Client: My target is a bacterial transcriptional regulator of the Rrf2 family, and I have a 91-residue minibinder for it.

Target: MFKLSTKGRYAVRAMYEIAKAYPNGVTLEEISASQNISRVYLAQILNRLRQSRLIKSSRGPGGGYVLRKHPDEVSLYEILEPLEGPGCIASCIDPGEGCEDVEECVAYPIWKKIGQYIECLLRQVKLGDLLRVETEKDKKKLVETITAGCC

Starting binder: QSELEKKLDYLKEQFKKNKKLFKKYLLSDFEDDEYTDDLLILSNYFMYLFDIFEEYGKKNKKEIEKFLDKIAPYFGEEMRKEIFEFVKDFQ

Backbone model:
């Protein structure tokens, strides 16, 4: 029902690898090998992320794909929105896909609120947060911090 | 005509119209910032193809494999193999 597409999930994994190398680059081949993502599919995901200006390409030694800003400044929402679209939970709240009877729909405010909570959670998680997770204890602490920030 | 058939027909025409550009795509290094707009447009067609596979692939595997065989001449055998390996992951 509410699930990320393959391109969204793979985009987060690719951006994680790129963030690990910041401020240096990481090649498509290196990301593909580390995350076990096919090269041709990864190339298309990276092109979308480059179009959204989250990453850039550079040439030469230490080149490849590079974050345009510090990992602590890149949220999961910023990574996912270019791949999933602005309304990743229900079509009735999406621009151009909305229900014709939004004003009469008793459930619309509920879907909108759920969407706002999901967006809040995704905006709270930064790539830098993921880089600092080493243990299951770190994962639990991160989740608790994010949840507190959206309540 | 089904929605899947409409989408596949659209892609077939785009790959056919752009076959010289697809050949160029296979020979280029897409890790450079010097991508042309044409190569970026081709990347969007590949993404659309993968979206089709994700949405329809489980129930329409045979039809999608037949489509890949039809468009394979535009890519070369190595790219075809990589696309087929990706499609298998969606079952």
């Amino acid at each position: 029902m509410f699930k990320l597409s393959t391109k969204g999930r793979y985009a987060v994994r690719a951006m994680y690898e790129i963030a690990k190398a910041y401020p240096n680059g990481v090649t498509l081949e290196e990301i593909s090998a580390s995350q076990n993502i096919s090269r041709v599919y990864l190339a298309q995901i990276l092109n979308r992320l480059r179009q959204s200006r989250l990453i850039k390409s550079s040439r030469g030694p230490g080149g490849g794909y590079v974050l345009r800003k510090h990992p602590d400044e890149v949220s999961l929402y910023e990574i996912l929105e270019p791949l999933e679209g602005p309304g990743c939970i229900a079509s009735c709240i999406d621009p151009g896909e909305g229900c014709e009877d939004v004003e009469e729909c008793v459930a619309y405010p509920i879907w909108k609120k759920i969407g706002q909570y999901i967006e809040c959670l995704l905006r709270q998680v930064k790539l830098g947060d993921l880089l600092r997770v080493e243990t299951e204890k770190d994962k639990k602490k991160l989740v608790e911090t994010i949840t507190a920030g959206c309540c | 005509q089904s929605e899947l058939e409409k989408k596949l027909d659209y892609l077939k025409e785009q790959f056919k119209k752009n076959k010289k550009l697809f050949k160029k795509y296979l020979l280029s290094d897409f890790e450079d910032d010097e991508y042309t707009d044409d190569l970026l447009i081709l990347s969007n067609y590949f993404m659309y193809l993968f979206d089709i596979f994700e949405e329809y692939g489980k129930k329409n595997k045979k039809e999608i494999e037949k489509f890949l065989d039809k468009i394979a001449p535009y890519f070369g055998e190595e790219m075809r193999k990589e696309i087929f390996e990706f499609v298998k992951d969606f079952q």

What is the site like?

Consultant: It is mostly helical. The target's stretch from Arg39 to Gln51 mixes Val40 and Tyr41 with amides and arginines, and its Thr6, Lys7, Tyr10 and a strand carrying Ser57 lie alongside. The structures and binding effects, however plausible, are all computed rather than measured. Each trial changes the best binder so far, the reference, and is compared with it.

Client: What does Met47→Val do?

Consultant: It is a predicted loss. Met47, in the binder's third helix, rests against target Lys7, Gln44 and Ile45. The variant cannot be placed reliably, so I can only infer that valine is too short for this spot.

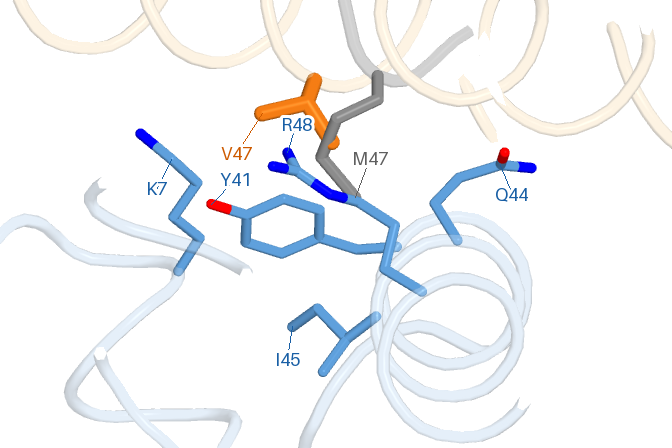
Met47→Val near target Lys7, Gln44 and Ile45, with the old side chain gray, the new one orange and target residues blue. Here and below, any dashes link polar atoms that lie close in one sampled model; the text counts only contacts that most of the models share.

Client: And Leu27→Ile + Glu31→Ala, in the second helix?

Consultant: Predicted affinity is far higher, and this becomes the reference. Leu27 has no stable partner, whereas Ile27 nestles against target Leu28, Arg39 and Val40. Ala31 keeps the hydrogen bond to target Ser57, which uses the binder's backbone and needs no glutamate. The added nonpolar packing may explain the gain, though neither change is tested alone.

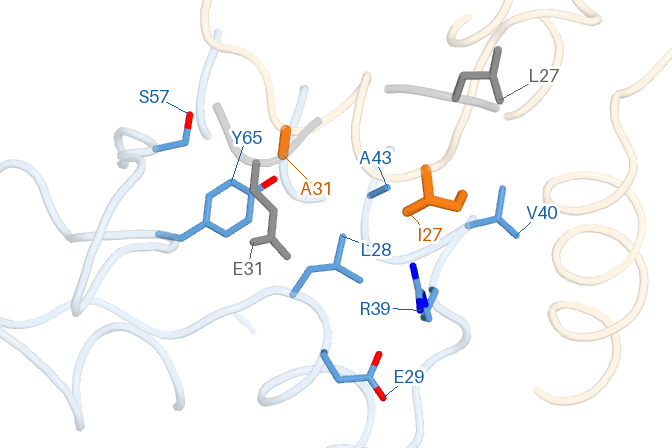
Leu27→Ile + Glu31→Ala, with target Leu28, Arg39, Val40 and Ser57.

Client: How about Leu68→Ala?

Consultant: It ranks worse. Neither residue has a lasting target contact, yet binder Asp89 loses hydrogen bonds to target Tyr10 and Ser38. Perhaps this third-helix leucine supports the binder's own fold.

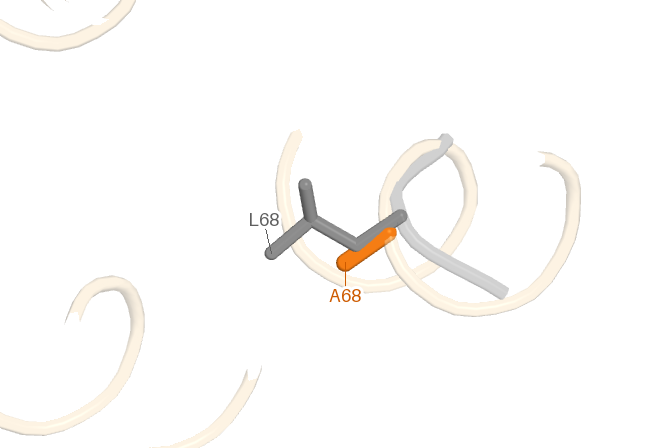
Leu68→Ala, with no target residue near enough to draw.

Client: What about Gln1→Met + Ala31→Leu + Asp32→Thr + Met47→Phe?

Consultant: The modelled interaction gets much weaker. Leu31 reaches target Leu28, and Phe47 adds target Tyr41 and Ile45, but positions 31 and 32 lose their backbone hydrogen bonds to target Ser57 and Arg50. Position 1 stays out of contact. The extra bulk may displace polar pairings.

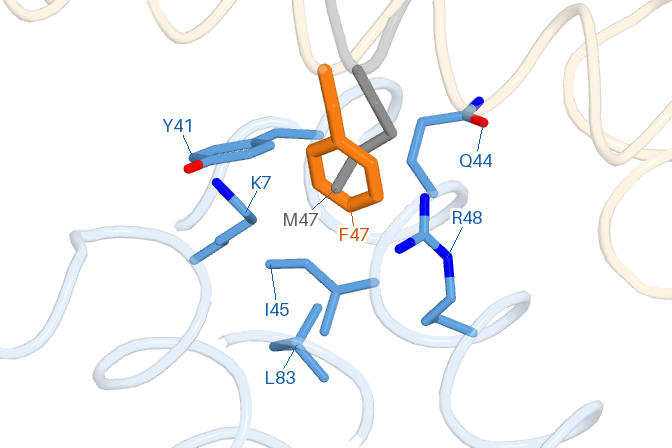
Met47→Phe among target Lys7, Tyr41, Gln44, Ile45 and Arg48.

Client: And Asp32→Glu + Asn44→Ala + Phe50→Thr + Glu78→Gln?

Consultant: That is a large predicted loss, with no dependable bound structure. In the reference, binder Phe50 covers target Val40, Tyr41 and Gln44, and binder Asn44 hydrogen-bonds to target Arg48. Removing the ring or the amide could be costly, but the four changes cannot be separated.

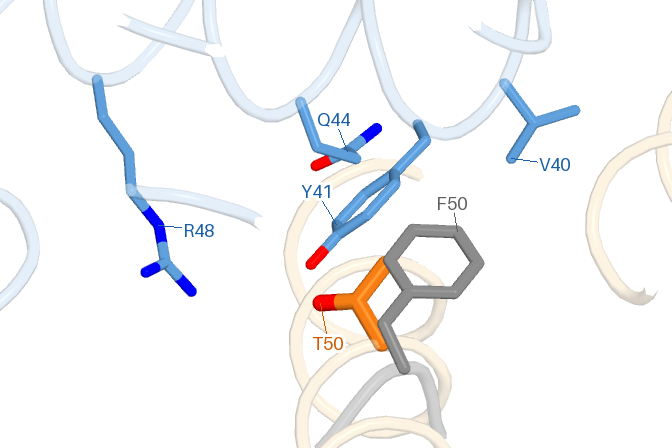
Phe50→Thr beside target Val40, Tyr41 and Gln44.

Client: What happens with Phe86→Trp, in the fourth helix?

Consultant: It is predicted to bind worse. Tryptophan keeps target Val40 and adds Ser38, but binder Ile27, Phe30 and Phe46 lose contact with target Leu28, Ala43 and Val40, respectively. The larger ring may shift the binder off its other supports.

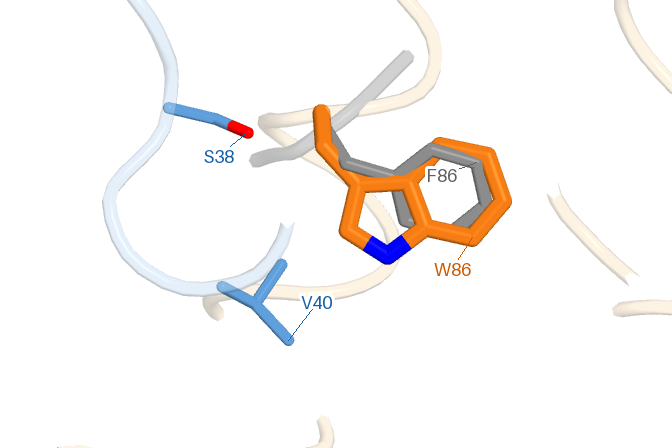
Phe86→Trp beside target Ser38 and Val40.

Client: And Ser43→Asn + Glu82→Trp?

Consultant: Predicted affinity is much lower. Asn43 retains hydrogen bonds to target Gln44 and Arg48. Trp82 still lies against target Arg39, but gives up glutamate's salt bridge to it and the contact with target Val40. The missing charge pair is a plausible contributor.

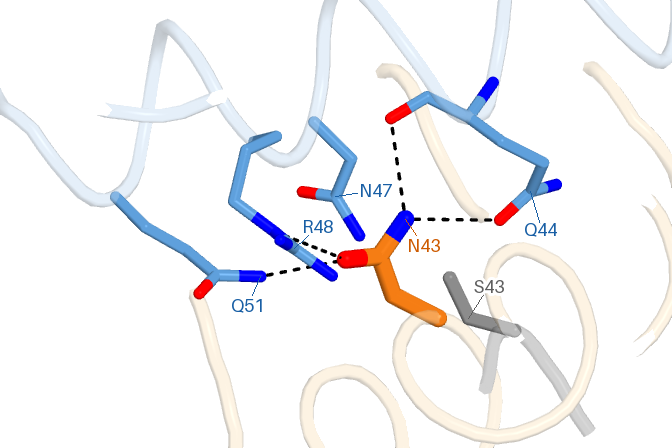
Ser43→Asn with target Gln44, Asn47 and Arg48.

Client: How does Asp32→Tyr + Glu85→Phe fare?

Consultant: It ranks worse. Tyr32 trades a backbone hydrogen bond to target Arg50 for contact with target Arg59, and Phe85 spreads over target Asn36, Ile37 and Ser38. Meanwhile binder Ile27 and Phe30 lose packing, which may outweigh these additions.

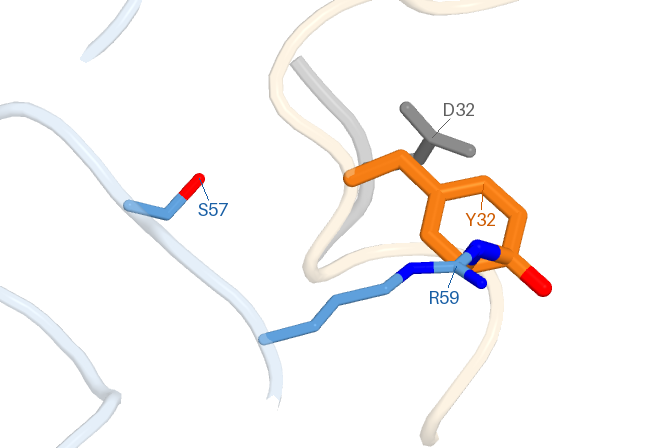
Asp32→Tyr near target Ser57 and Arg59.

Client: What about Met47→Ser + Phe50→Val + Glu85→Asn + Asp89→Met?

Consultant: It is predicted to bind far worse, and its placement is uncertain. Two central hydrophobic side chains shrink, and methionine cannot reproduce Asp89's side-chain hydrogen bonds to target Tyr10 and Ser38. Any of these could matter.

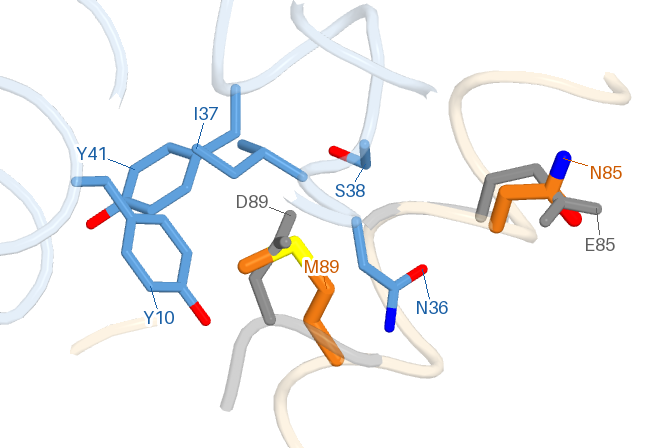
Glu85→Asn + Asp89→Met, with target Tyr10, Ser38 and Tyr41.

Client: And Leu40→Asn?

Consultant: This is a predicted gain, and it is carried forward. Leu40, in the third helix, only grazes target Gln51, whereas asparagine hydrogen-bonds to it. Binder Tyr35 also moves from target Arg50 to Gln51. An amide, able to donate and accept hydrogen bonds, seems to suit this polar patch.

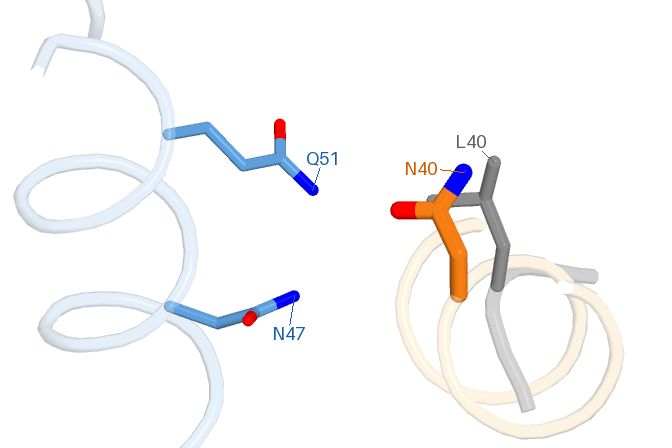
Leu40→Asn beside target Asn47 and Gln51.

Client: What comes of Tyr35→Phe + Asn44→Glu + Phe46→Tyr + Asp51→Thr?

Consultant: The modelled interaction gets far weaker. Phe35 packs more widely and Glu44 forms a salt bridge with target Arg48, but Thr51 forfeits the one with target Lys7, and Tyr46 loses target Val40. The new contacts apparently fail to compensate.

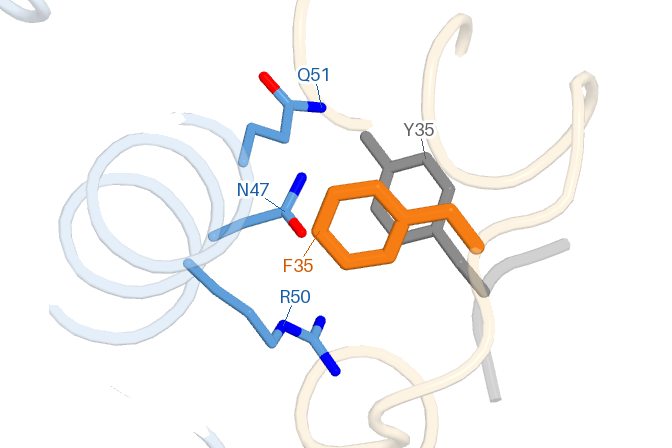
Tyr35→Phe with target Asn47, Arg50 and Gln51.

Client: And Ile27→Trp + Asp29→Glu + Phe46→Gln + Glu54→Leu?

Consultant: It ranks far worse, without a trustworthy model of the complex. Tryptophan may crowd the space Ile27 fills, glutamine removes a ring from target Val40 and Gln44, and leucine cannot make Glu54's hydrogen bonds to target Thr6.

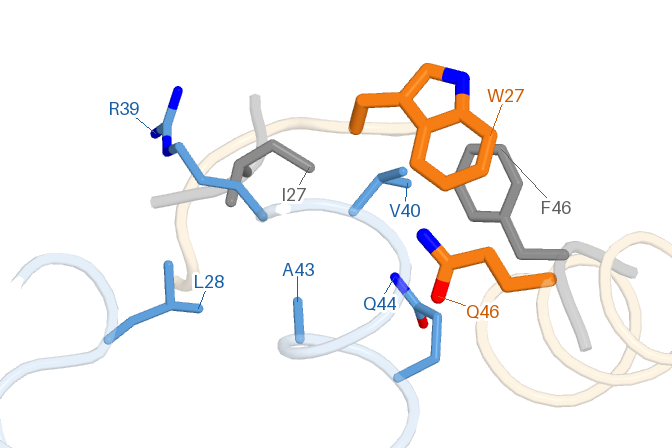
Ile27→Trp + Phe46→Gln near target Leu28, Val40 and Gln44, with the variant laid onto the earlier design's pose.

Client: How about Ala31→Glu + Ser43→Tyr + Asp51→Glu + Asp89→Leu?

Consultant: The predicted loss is large. Glu31 and Glu51 preserve the links to target Ser57 and Lys7. However, Tyr43 replaces serine's hydrogen bonds to target Gln44, Asn47 and Arg48 with packing alone, and Leu89 leaves target Tyr10 and only brushes Ser38. Losing those polar networks probably contributes.

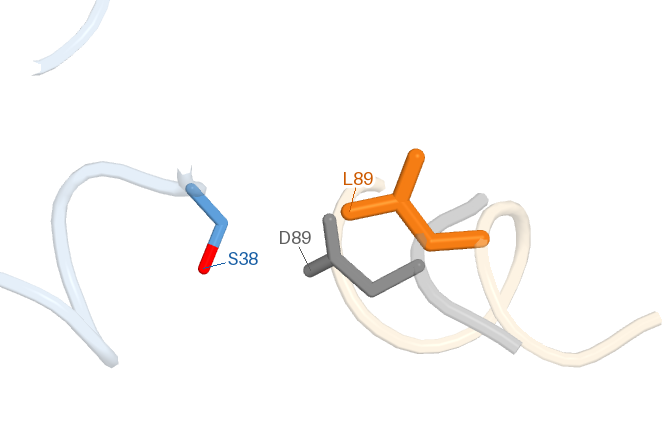
Asp89→Leu near target Ser38, with the old binder laid onto the new pose.

Client: And Asp29→Thr + Phe50→Ile?

Consultant: Predicted affinity is far lower. Thr29 drops the salt bridge to target Arg59, while Ile50 keeps target Tyr41 and Gln44 but no longer reaches Val40. Isoleucine may lack the ring's breadth, though the lost charge could also be responsible.

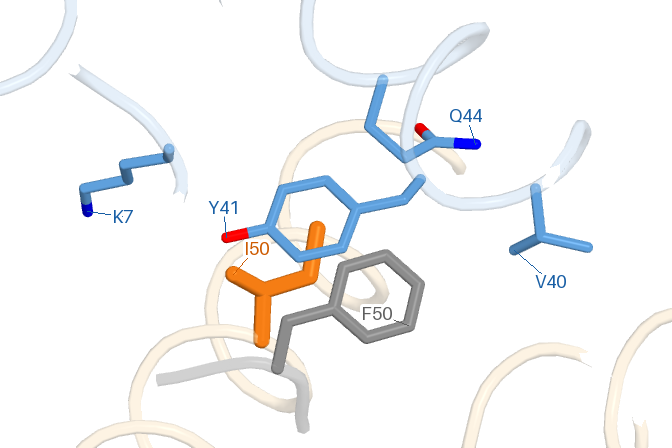
Phe50→Ile with target Val40, Tyr41 and Gln44.

Client: What does Phe50→His + Glu54→Pro do?

Consultant: It is predicted to bind much worse, and no reliable arrangement emerges. Histidine brings a more polar ring to target Val40 and Tyr41. Proline removes the carboxylate that bonds to target Thr6 and may distort the binder's third helix.

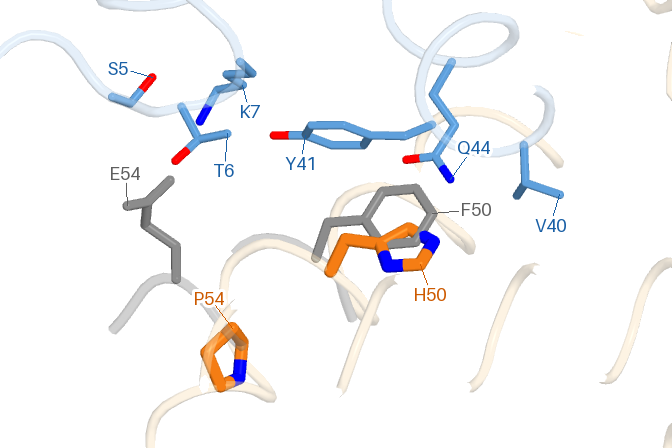
Phe50→His + Glu54→Pro, with target Thr6, Val40 and Tyr41.

Client: And Phe30→Tyr + Met47→Leu + Phe86→Val + Asp89→Glu?

Consultant: The modelled interaction gets stronger, making this the reference. Tyr30 keeps the packing against target Ala43 and Gln44, and adds contact with Asn47, a hydrogen bond to Gln44 and a backbone bond to Tyr65. Leu47 exchanges target Lys7 for Tyr41, and Val86 moves from target Val40 to Tyr41 too. Glu89 holds target Tyr10 but releases Ser38 and Tyr41. Each change broadly conserves its side chain's character, which may help, but none can be credited alone.

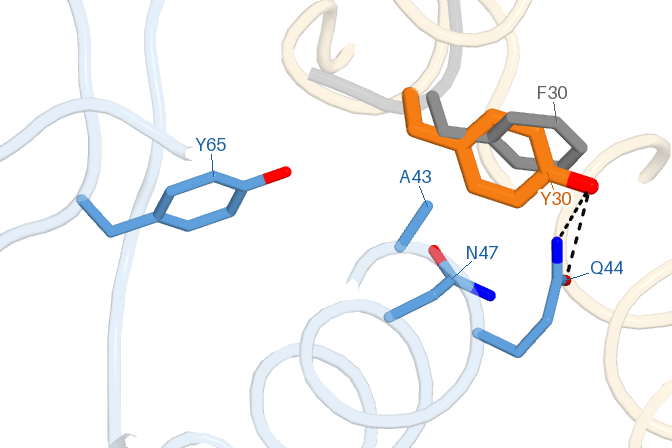
Phe30→Tyr among target Ala43, Gln44, Asn47 and Tyr65.

Client: What about Asp29→Gln + Tyr30→Arg + Thr36→Asp + Glu82→Asn?

Consultant: It ranks much worse. Arg30 keeps none of tyrosine's contacts, Asn82 loses the salt bridge to target Arg39, and binder Ile27 comes away from its patch. Arginine may be a poor match for an already arginine-rich surface.

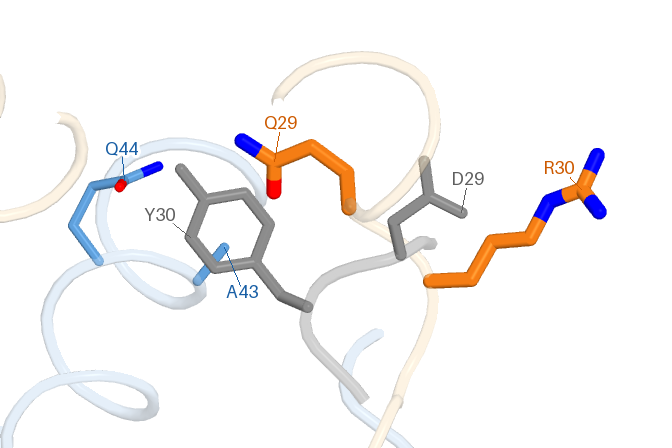
Asp29→Gln + Tyr30→Arg near target Ala43 and Gln44, with the old binder laid onto the new pose.

Client: And Tyr30→Ser + Thr36→Tyr + Leu42→Asn + Phe46→Thr?

Consultant: This gives a large predicted loss. Ser30 makes backbone hydrogen bonds but lacks the ring's packing against target Ala43, Gln44 and Asn47. Tyr36 gains target Arg50, while positions 42 and 46 stay near target Gln44. Removing three largely nonpolar side chains may cost more than that addition returns.

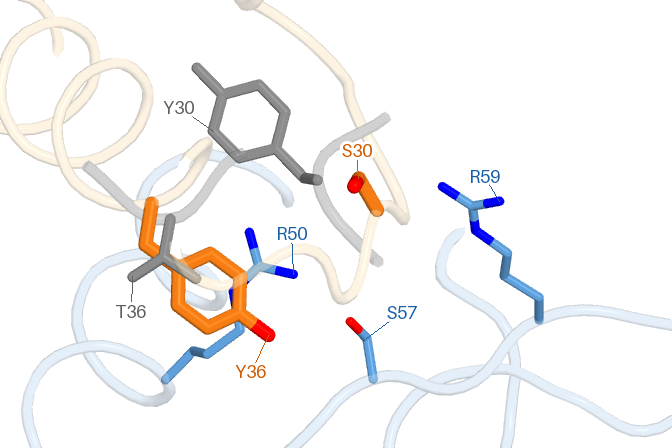
Tyr30→Ser + Thr36→Tyr near target Arg50 and Ser57, with the old binder laid onto the new pose.

Client: Which design is best overall?

Consultant: The one carrying Leu27→Ile + Phe30→Tyr + Glu31→Ala + Leu40→Asn + Met47→Leu + Phe86→Val + Asp89→Glu. It is predicted to bind far better than the start, and its interface is modelled with confidence.

Final binder: QSELEKKLDYLKEQFKKNKKLFKKYLISDYADDEYTDDLNILSNYFLYLFDIFEEYGKKNKKEIEKFLDKIAPYFGEEMRKEIFEVVKEFQ

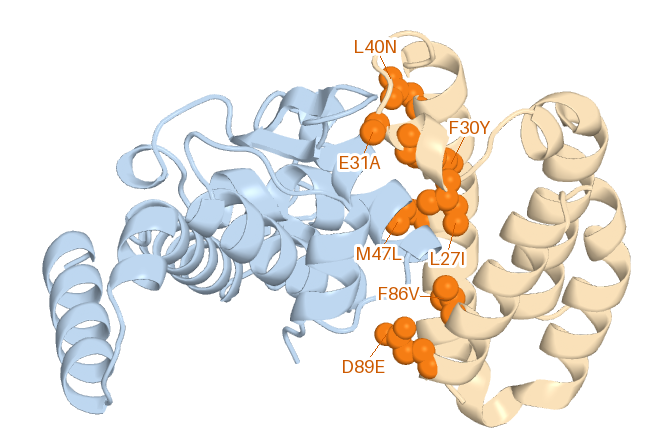
The final complex, with the target pale blue, the binder pale orange and side chains that differ from the start as orange spheres.

Client: So what does this target want from a binder?

Consultant: The predictions favor a hydrophobic center over target Val40, Tyr41 and Gln44, with phenylalanines at binder positions 46 and 50 and leucine or methionine at 47. Beside it, they favor isoleucine at 27 against target Leu28, and an aromatic ring at 30 over target Ala43.

Around that center, they favor small polar side chains at binder positions 40, 43 and 44, bonding to target Gln44, Asn47, Arg48 and Gln51. Acids at binder positions 51 and 82 pair with target Lys7 and Arg39, and those at 54 and 89 hydrogen-bond to target Thr6 and Tyr10.

Single changes argue against valine at 47, alanine at 68 and tryptophan at 86. Grouped changes suggest, less certainly, that a design should avoid removing the rings at 30 and 50, neutralizing those acids, or adding bulk at the expense of existing hydrogen bonds.